The binder, an antibody Fv, covers a surface of β-strands and neighbouring loops on a bacterial MmcQ/YjbR family DNA-binding protein, where aromatic and aliphatic side chains lie among charged ones. Every structure and effect described here comes from a computed model of the complex, and none is measured.

Target: MSFSGATEEVQWEDHLLFKVGGKIFVISALDNTAENMMSMKCDPEIFDELVESEGIVPAPYLAKAKWIAVKKNCRLKPAELKALIKTSYNLVFQKLPKRVKTEIQFPS

Starting design: VH: EVQLVESGGGLVQPGGSLRLSCVASGFTSSLYSENWVRQAPGKGLEWLSYINDSFDLIYYADSVKGRFTISRDNAKNSMYLQMNSLRAEDTAVYYCVRDDMVKDSSGTPYQRPSWGQGTLVTVSS VL: DIVMTQSPLSLPVTPGEPASISCRSSQSLRVDSNSALDWYLQKPGQSPQLLIYLASKRASGVPDRFSGSGSGTDFTLKISRVEAEDVGVYYCMQVYDLLTFGQGTRLEIK

The predicted pose of the binder on its target:
């Protein structure tokens, strides 16, 4: 899955941070034994309903910011998970400074 | 070891403004958040504001929302609190608090806090 | 906001005797198998210093007479034998979300 200007960074040897414009939009566990598979920013309008789903909870330390954690027992279809990830990217990208957005869209 | 030094406190009249600074030095994590917390004389601790640049997050306590502005200069490893429309009840020692997301010796992640020594703000007519 | 309720608020203690401070949160602080609850001591004239993190783990340099227990919403800090240097105000603080603090427990030597 490819997003314009996305970069990745390994944290503590067991997590991958996906960033756009220096801001994190997905945290992913590298270890298949981790209970929380991914965390991402969620659309505030669907947050309360979504965290009621099996395998989706408010992200620890980030619940106020409407981030969700997706657990391994989540029953989302691959397309639904991809849509949540894209929503997180878009929410983070849209808040970047205009100059940063322009540099991502038109790299020199 | 992270060390935090606050500055910018002082005596100001009601309605005035001050800008507080917090400079971080020493070993730091790449994942961290920063807060301003105050303590009025003889009172408990009150959280005021939060910034987490990596997640593009800024929050304020209702008591200061609209009057205080938190900001950060990554190049200087510094955090700021611009305080406007100051009131007598804003008199307090102001602390910067930095939480670095780290792992302890057993590999457990936690938020490791660091506190500055505080800077006194006195709002008096 | 997560409300932290601490008791007692005043705790006079004879040196050498145990002390116990309780803290309750308005919602669960669980993160996996741990709880995001810290205990602080603020000695007179100083900034707060960390004693216990994740409810039960002692911070570096903290004497083993300090212990923390509890999970979810109910937490306890115990001092097995109070010493004169333990005087100050003890705070529980949740770090699950935006910081909130208990009211503080003033420990004094009687």
């Amino acid at each position: 899955m490819s997003f314009s200007g996305a970069t990745e960074e390994v944290q503590w040897e067991d997590h991958l941070l996906f960033k756009v414009g220096g801001k994190i939009f997905v945290i992913s566990a590298l270890d298949n034994t981790a209970e929380n598979m991914m965390s991402m920013k969620c659309d505030p309008e669907i947050f309360d309903e979504l965290v009621e789903s099996e395998g989706i909870v408010p992200a620890p330390y980030l619940a106020k910011a409407k981030w969700i954690a997706v657990k391994k027992n989540c029953r989302l279809k691959p397309a639904e998970l991809k849509a949540l990830i894209k929503t997180s990217y878009n929410l983070v990208f849209q808040k970047l400074p205009k100059r940063v957005k322009t540099e991502i869209q038109f790299p020199s | 070891e992270v060390q935090l030094v606050e500055s910018g406190g002082g005596l100001v009249q009601p309605g005035g403004s001050l800008r507080l600074s917090c400079v971080a030095s020493g070993f730091t994590s790449s994942l961290y958040s920063e807060n301003w917390v105050r303590q009025a004389p003889g009172k408990g601790l009150e959280w005021l504001s939060y910034i987490n640049d990596s997640f593009d997050l800024i929050y304020y306590a209702d008591s200061v929302k609209g009057r205080f502005t938190i900001s950060r200069d990554n190049a200087k490893n510094s955090m700021y609190l611009q305080m406007n429309s100051l009131r007598a009840e804003d008199t307090a020692v102001y602390y910067c608090v930095r939480d670095d997301m780290v792992k302890d010796s057993s590999g457990t992640p936690y938020q490791r806090p660091s506190w500055g020594q505080g800077t006194l703000v006195t709002v008096s007519s | 906001d997560i409300v932290m309720t601490q008791s007692p608020l005043s705790l006079p203690v004879t040196p050498g005797e145990p002390a116990s401070i309780s803290c309750r949160s308005s919602q669960s602080l669980r993160v996996d198998s741990n709880s995001a609850l810290d205990w602080y001591l603020q000695k007179p004239g100083q900034s707060p210093q960390l004693l216990i993190y994740l409810a039960s783990k002692r911070a570096s340099g903290v004497p083993d007479r300090f212990s923390g227990s509890g999970s979810g919403t109910d937490f306890t800090l115990k001092i097995s034998r109070v010493e004169a240097e333990d005087v100050g105000v003890y705070y529980c603080m949740q770090v699950y979300d935006l910081l909130t603090f208990g009211q503080g427990t003033r420990l004094e030597i009687k």

Binder residues are marked HC (heavy chain) or LC (light chain) and numbered sequentially along each chain, without an antibody numbering scheme. Each candidate is made from, and compared with, the best design so far, called the baseline.

The first candidate combines HC S54W and HC F55M in CDR-H2. HC Ser54 rests against target Ile24 and forms a main-chain hydrogen bond with it, while HC Phe55 sits among target Ile24, Ile27, Leu62 and Trp67. Predicted affinity is far lower, and the model cannot place the binder reliably. Tryptophan may crowd the backbone pairing, or methionine may fill the hydrophobic pocket poorly, but the two effects cannot be separated.

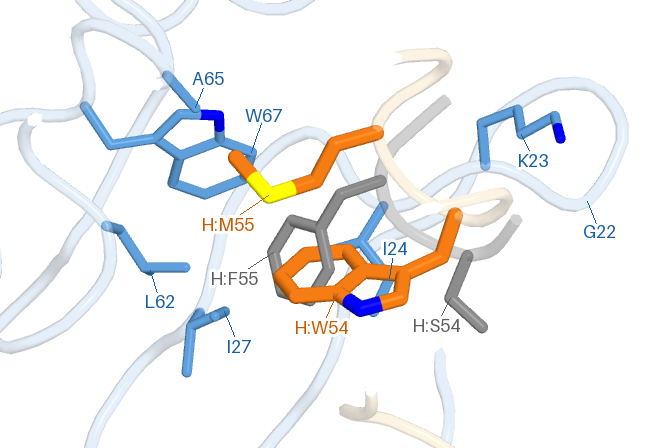
HC S54W and HC F55M near target Ile24, Ile27, Leu62 and Trp67, with old side chains gray, new ones orange and target residues blue. Throughout, dashed lines are the polar contacts of just the one model drawn; some don't hold up in repeat predictions, and the text doesn't count them.

HC L31Y replaces a CDR-H1 leucine that lies against target Gln11 and Leu17. This candidate comes out behind in the prediction. The tyrosine keeps those contacts, reaches target Ile24 and hydrogen-bonds to target Glu9 and Lys19, while HC Pro109 loses touch with target Trp12. The new bonds may not repay the cost of taking water from charged groups, or of the shift at Trp12.

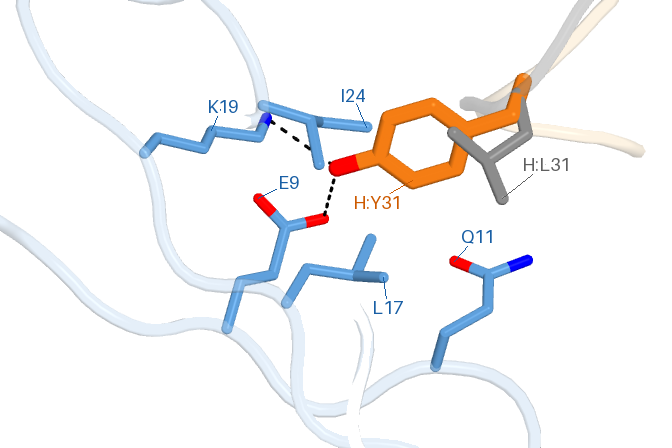
HC L31Y with target Glu9, Gln11, Leu17, Lys19 and Ile24.

In CDR-L1, LC D32T removes a negative charge that sits close to another, target Glu35. The mutation is predicted to impair binding, and no dependable arrangement of the complex emerges. Relieving a repulsion would ordinarily help, so the starting contacts do not explain this result.

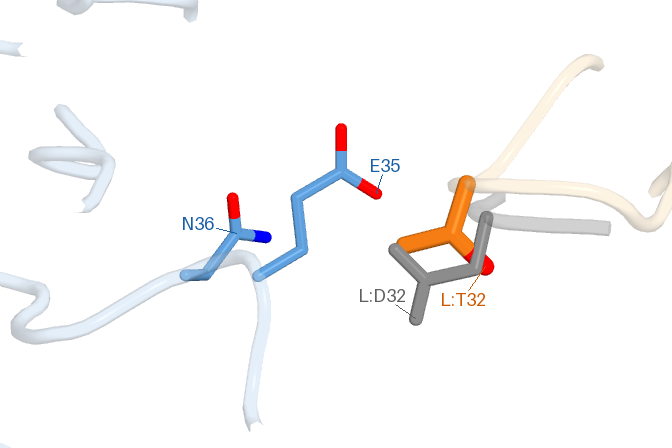
LC D32T beside target Glu35 and Asn36.

HC Asp53 in CDR-H2 holds target Lys23 through a salt bridge and a backbone hydrogen bond. With HC D53L, the Fv is predicted to bind more weakly. The backbone bond survives, but leucine cannot pair with a charge, and the missing salt bridge is the likely cost.

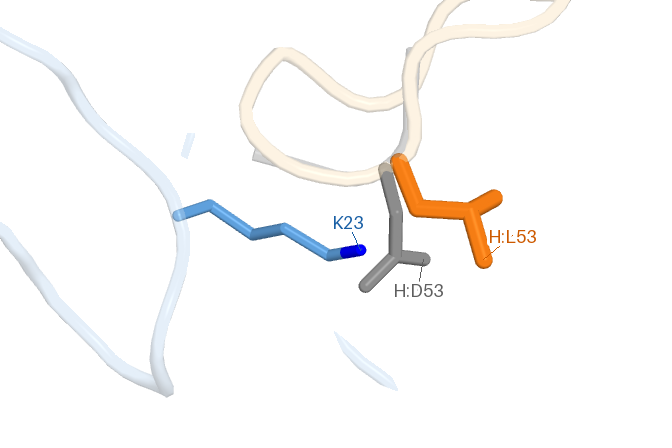
HC D53L and target Lys23.

HC L31F puts a phenylalanine in place of the leucine that touches target Gln11 and Leu17. Predicted affinity is about the same, so the baseline stays. The ring trades Gln11 for target Trp12, Ile24 and Ile27 while keeping Leu17, and HC Ser30 gains a hydrogen bond to target Glu9. There seems to be room for a ring here, which suggests that tyrosine's difficulty lies with its hydroxyl.

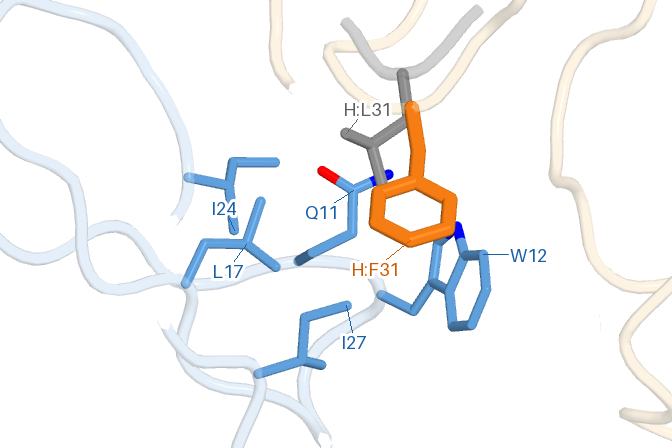
HC L31F among target Gln11, Trp12, Leu17, Ile24 and Ile27.

HC D53E lengthens the acid that pairs with target Lys23 by one methylene. Predicted affinity is lower. As with leucine, the backbone hydrogen bond remains and the salt bridge disappears. Charge alone appears insufficient: aspartate's shorter reach probably puts the carboxylate where the lysine can meet it.

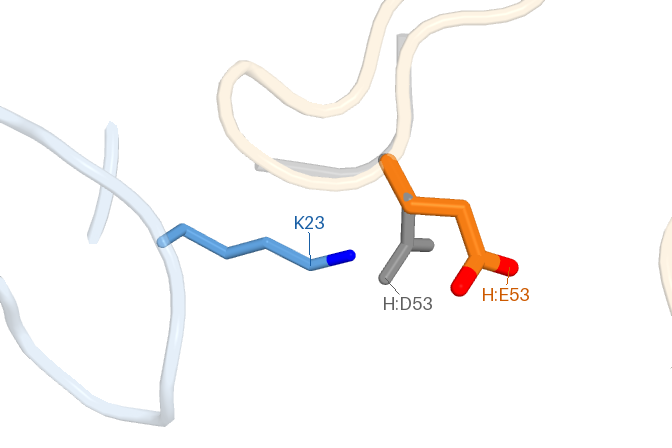
HC D53E next to target Lys23.

The next candidate pairs HC D56Q in CDR-H2 with LC Y96I in CDR-L3. HC Asp56 leans on target Lys23; LC Tyr96 lies against target Pro60 and shares a main-chain hydrogen bond with target Tyr61. The pair is predicted to improve binding, and both mutations enter the baseline. HC Gln56 keeps Lys23 and extends to a target helix, donating a hydrogen bond to the backbone of Val92 and meeting Lys95 through both close contact and a backbone hydrogen bond. LC Ile96 only grazes Tyr61, and HC Ser30 gains a bond to target Glu9. The new hold on the helix is a plausible cause, though neither mutation is tested alone.

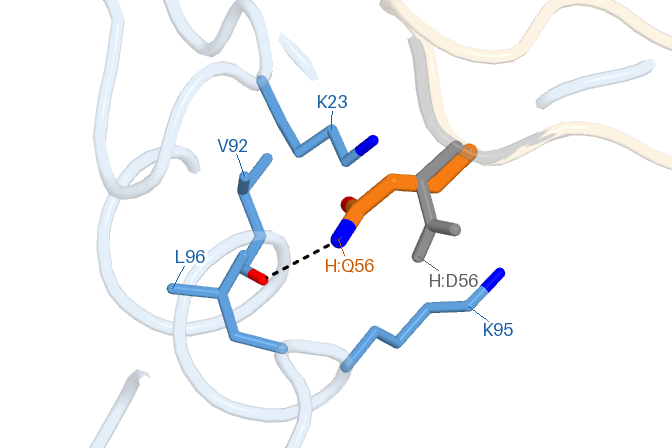
HC D56Q with target Lys23, Val92, Lys95 and Leu96.

HC F55I and LC D32N together change the ring lodged among target Ile24, Ile27, Leu62 and Trp67 and the acid near target Glu35. The candidate comes out far behind in the prediction, without a trustworthy binding geometry. A shorter, β-branched isoleucine may leave the pocket partly empty, but replacing LC Asp32 with threonine already carries a penalty, so either mutation could contribute.

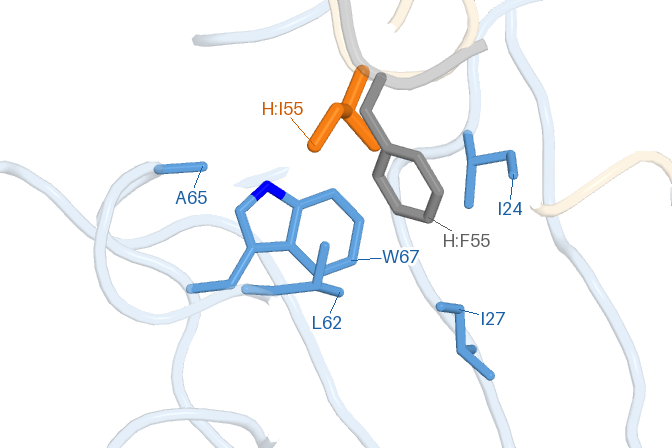
HC F55I facing target Ile24, Ile27, Leu62, Ala65 and Trp67.

Two conservative mutations follow, HC K103R in CDR-H3 and LC V31I in CDR-L1. HC Lys103 lies along target Trp12 and forms a salt bridge with target Asp14, and LC Val31 touches target Pro60 and Tyr61. Together they are predicted to impair binding. The arginine keeps the salt bridge but leaves Trp12, while the isoleucine retains valine's partners. Lost contact with the indole may matter, although the extra bulk on the LC could too.

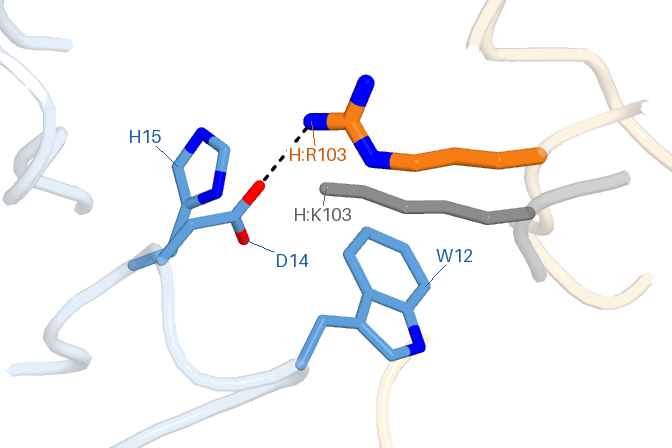
HC K103R with target Trp12, Asp14 and His15.

HC Y50L and HC L57F both fall in CDR-H2, where HC Tyr50 has no lasting contact with the target and HC Leu57 touches target Ala65. Predicted binding is essentially unchanged, and neither mutation is kept. HC Phe57 adds target Leu62, while HC Leu50 stays out of contact. Elsewhere, HC Leu31 reaches target Trp12, LC Ala36 reaches target Tyr61, HC Ser30 swaps its bond to target Gln11 for one to Lys19, and HC Asp53 loses its backbone bond to target Lys23. These gains and losses may simply cancel.

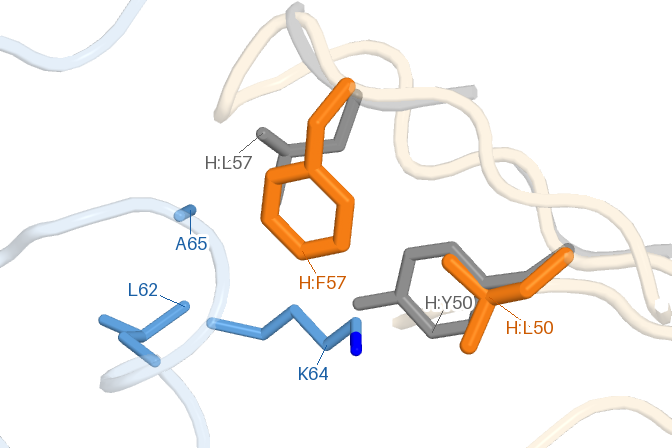
HC L57F and HC Y50L, shown with target Leu62, Lys64 and Ala65.

HC Q56Y replaces the glutamine that spans target Lys23, Val92 and Lys95. This Fv is predicted to bind much more weakly. The tyrosine still lies against both lysines and hydrogen-bonds to the backbone of Lys95, but the bond to Val92 is gone. A slim, flexible amide seems to suit this part of the helix far better than a rigid ring.

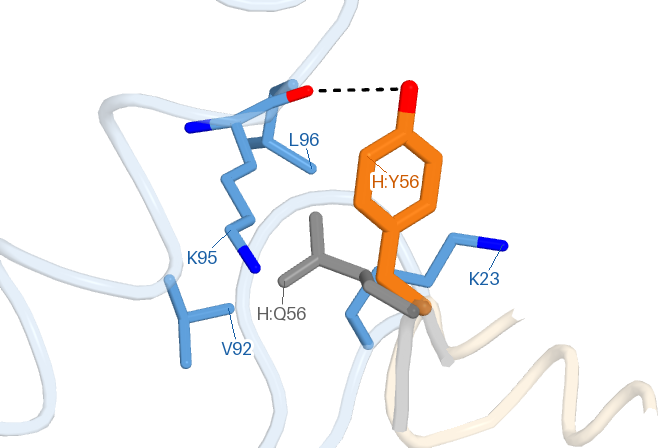
HC Q56Y with target Lys23, Val92, Lys95 and Leu96.

HC L31I reshapes the side chain resting on target Gln11 and Leu17, and its companion HC Y110Q changes a CDR-H3 residue with no regular target partner. Predicted affinity falls below that of the baseline. HC Ile31 keeps both contacts and adds target Ile24, and HC Gln110 remains away from the target. However, HC Pro109 parts from target Trp12 and LC Asp97 from target Lys64. A small shift of the loops could be responsible, and it could stem from either mutation.

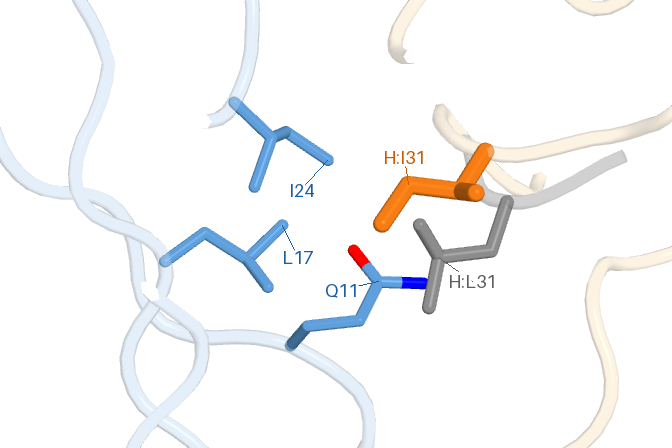
HC L31I with target Gln11, Leu17 and Ile24.

LC V95P alters a CDR-L3 valine that only brushes target Tyr61. The candidate comes out ahead in the prediction and becomes the baseline. The proline makes just as little contact, but the adjacent LC Ile96 now settles against Tyr61, while LC Val31 leaves that ring and LC Asp97 leaves target Lys64. Because proline restricts the backbone, the benefit probably comes from shaping the loop.

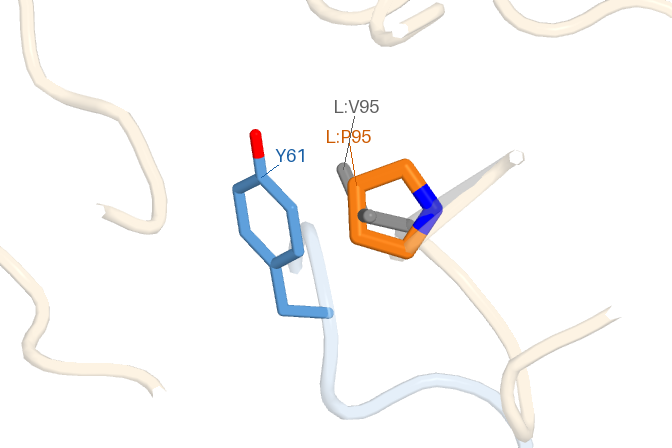
LC V95P near target Tyr61.

In CDR-H3, HC P109F replaces a proline that rests on target Trp12. The Fv is predicted to bind more tightly, and the mutation is carried forward. The phenylalanine contacts both Trp12 and target His15; HC Leu31 also reaches Trp12, while HC Lys103 loses its contact there. A broad aromatic face likely covers these two target rings better than proline can.

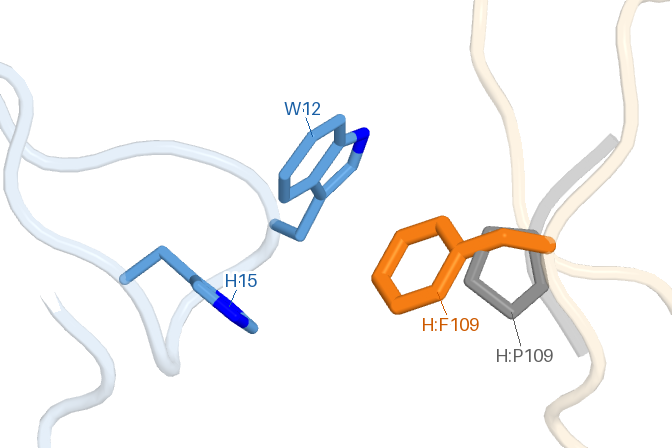
HC P109F with target Trp12 and His15.

HC F55G removes the side chain that contacts target Ile24, Ile27, Leu62 and Trp67. Predicted affinity is much lower, and the model finds no convincing way to dock the binder. Glycine would leave the pocket empty and loosen the loop. This single mutation supports the ring's role as an anchor, in keeping with the methionine and isoleucine candidates.

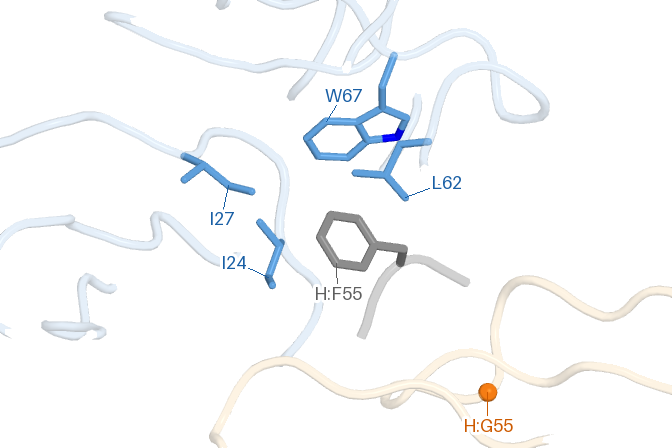
HC F55G laid onto the earlier design's pose, with target Ile24, Ile27, Leu62 and Trp67.

HC Q56E and HC Y59R change the amide that engages target Lys23, Val92 and Lys95 and the CDR-H2 tyrosine lying along target Lys64. The combination is predicted to impair binding severely. HC Glu56 keeps only its contact with Lys95, and HC Arg59 scarcely reaches Lys64. LC Leu98 also loses Lys64, and HC Leu31 moves from target Gln11 to Ile24. Glutamate cannot donate a hydrogen bond to a backbone carbonyl, and arginine brings like charge toward a lysine, so both mutations are plausible causes.

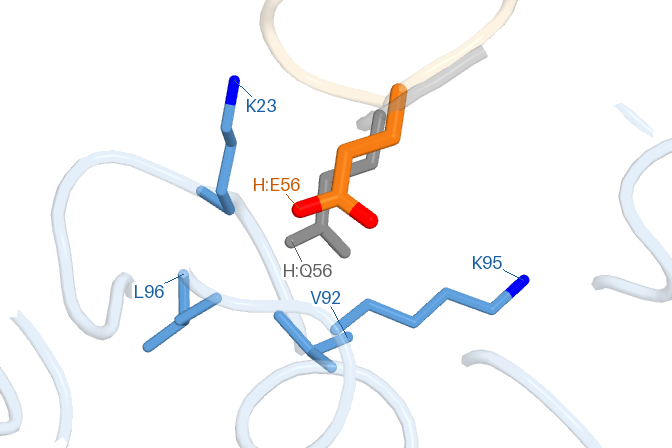
HC Q56E with target Lys23, Val92, Lys95 and Leu96.

The best design overall carries HC D56Q, HC P109F, LC V95P and LC Y96I. Its predicted affinity is far higher than that of the starting Fv, and its interface is modelled with confidence. In this model LC Asp32 forms a salt bridge with target Lys71, a possible reason why replacing it fares poorly.

Final design: VH: EVQLVESGGGLVQPGGSLRLSCVASGFTSSLYSENWVRQAPGKGLEWLSYINDSFQLIYYADSVKGRFTISRDNAKNSMYLQMNSLRAEDTAVYYCVRDDMVKDSSGTFYQRPSWGQGTLVTVSS VL: DIVMTQSPLSLPVTPGEPASISCRSSQSLRVDSNSALDWYLQKPGQSPQLLIYLASKRASGVPDRFSGSGSGTDFTLKISRVEAEDVGVYYCMQPIDLLTFGQGTRLEIK

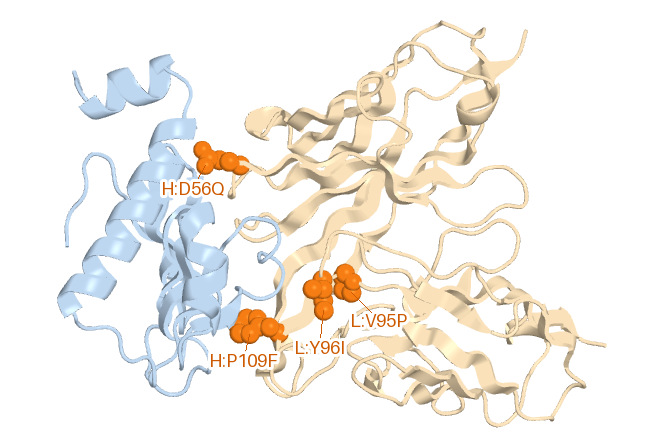
The whole final complex, with the target pale blue, the binder pale orange and side chains that differ from the start as orange spheres.

Against this target, the predictions favor an interface centred on CDR-H2. HC Phe55 fills the hydrophobic pocket of target Ile24, Ile27, Leu62 and Trp67. Beside it, HC Ser54 pairs with the backbone of target Ile24, the short acid HC Asp53 meets target Lys23, and the neutral amide HC Gln56 reaches the helix at target Val92 and Lys95. Around this core, they favor an aromatic ring at HC 109 for target Trp12 and His15, leucine or phenylalanine at HC 31 over target Leu17, and retaining HC Lys103 opposite target Asp14 and HC Tyr59 along target Lys64. On the LC, they favor Pro95 with Ile96 against target Tyr61, and keeping Asp32.

The predictions argue against giving up the ring at HC 55, lengthening or neutralizing the acid at HC 53, and placing tyrosine at HC 31 or HC 56. Glutamate at HC 56, arginine at HC 59 or HC 103 and tryptophan at HC 54 also warrant caution, though each appears only alongside another mutation. Added contacts and conservative substitutions are no guarantee of a predicted gain here: this surface seems to reward side chains with the particular length, shape and hydrogen-bonding ability that each site requires.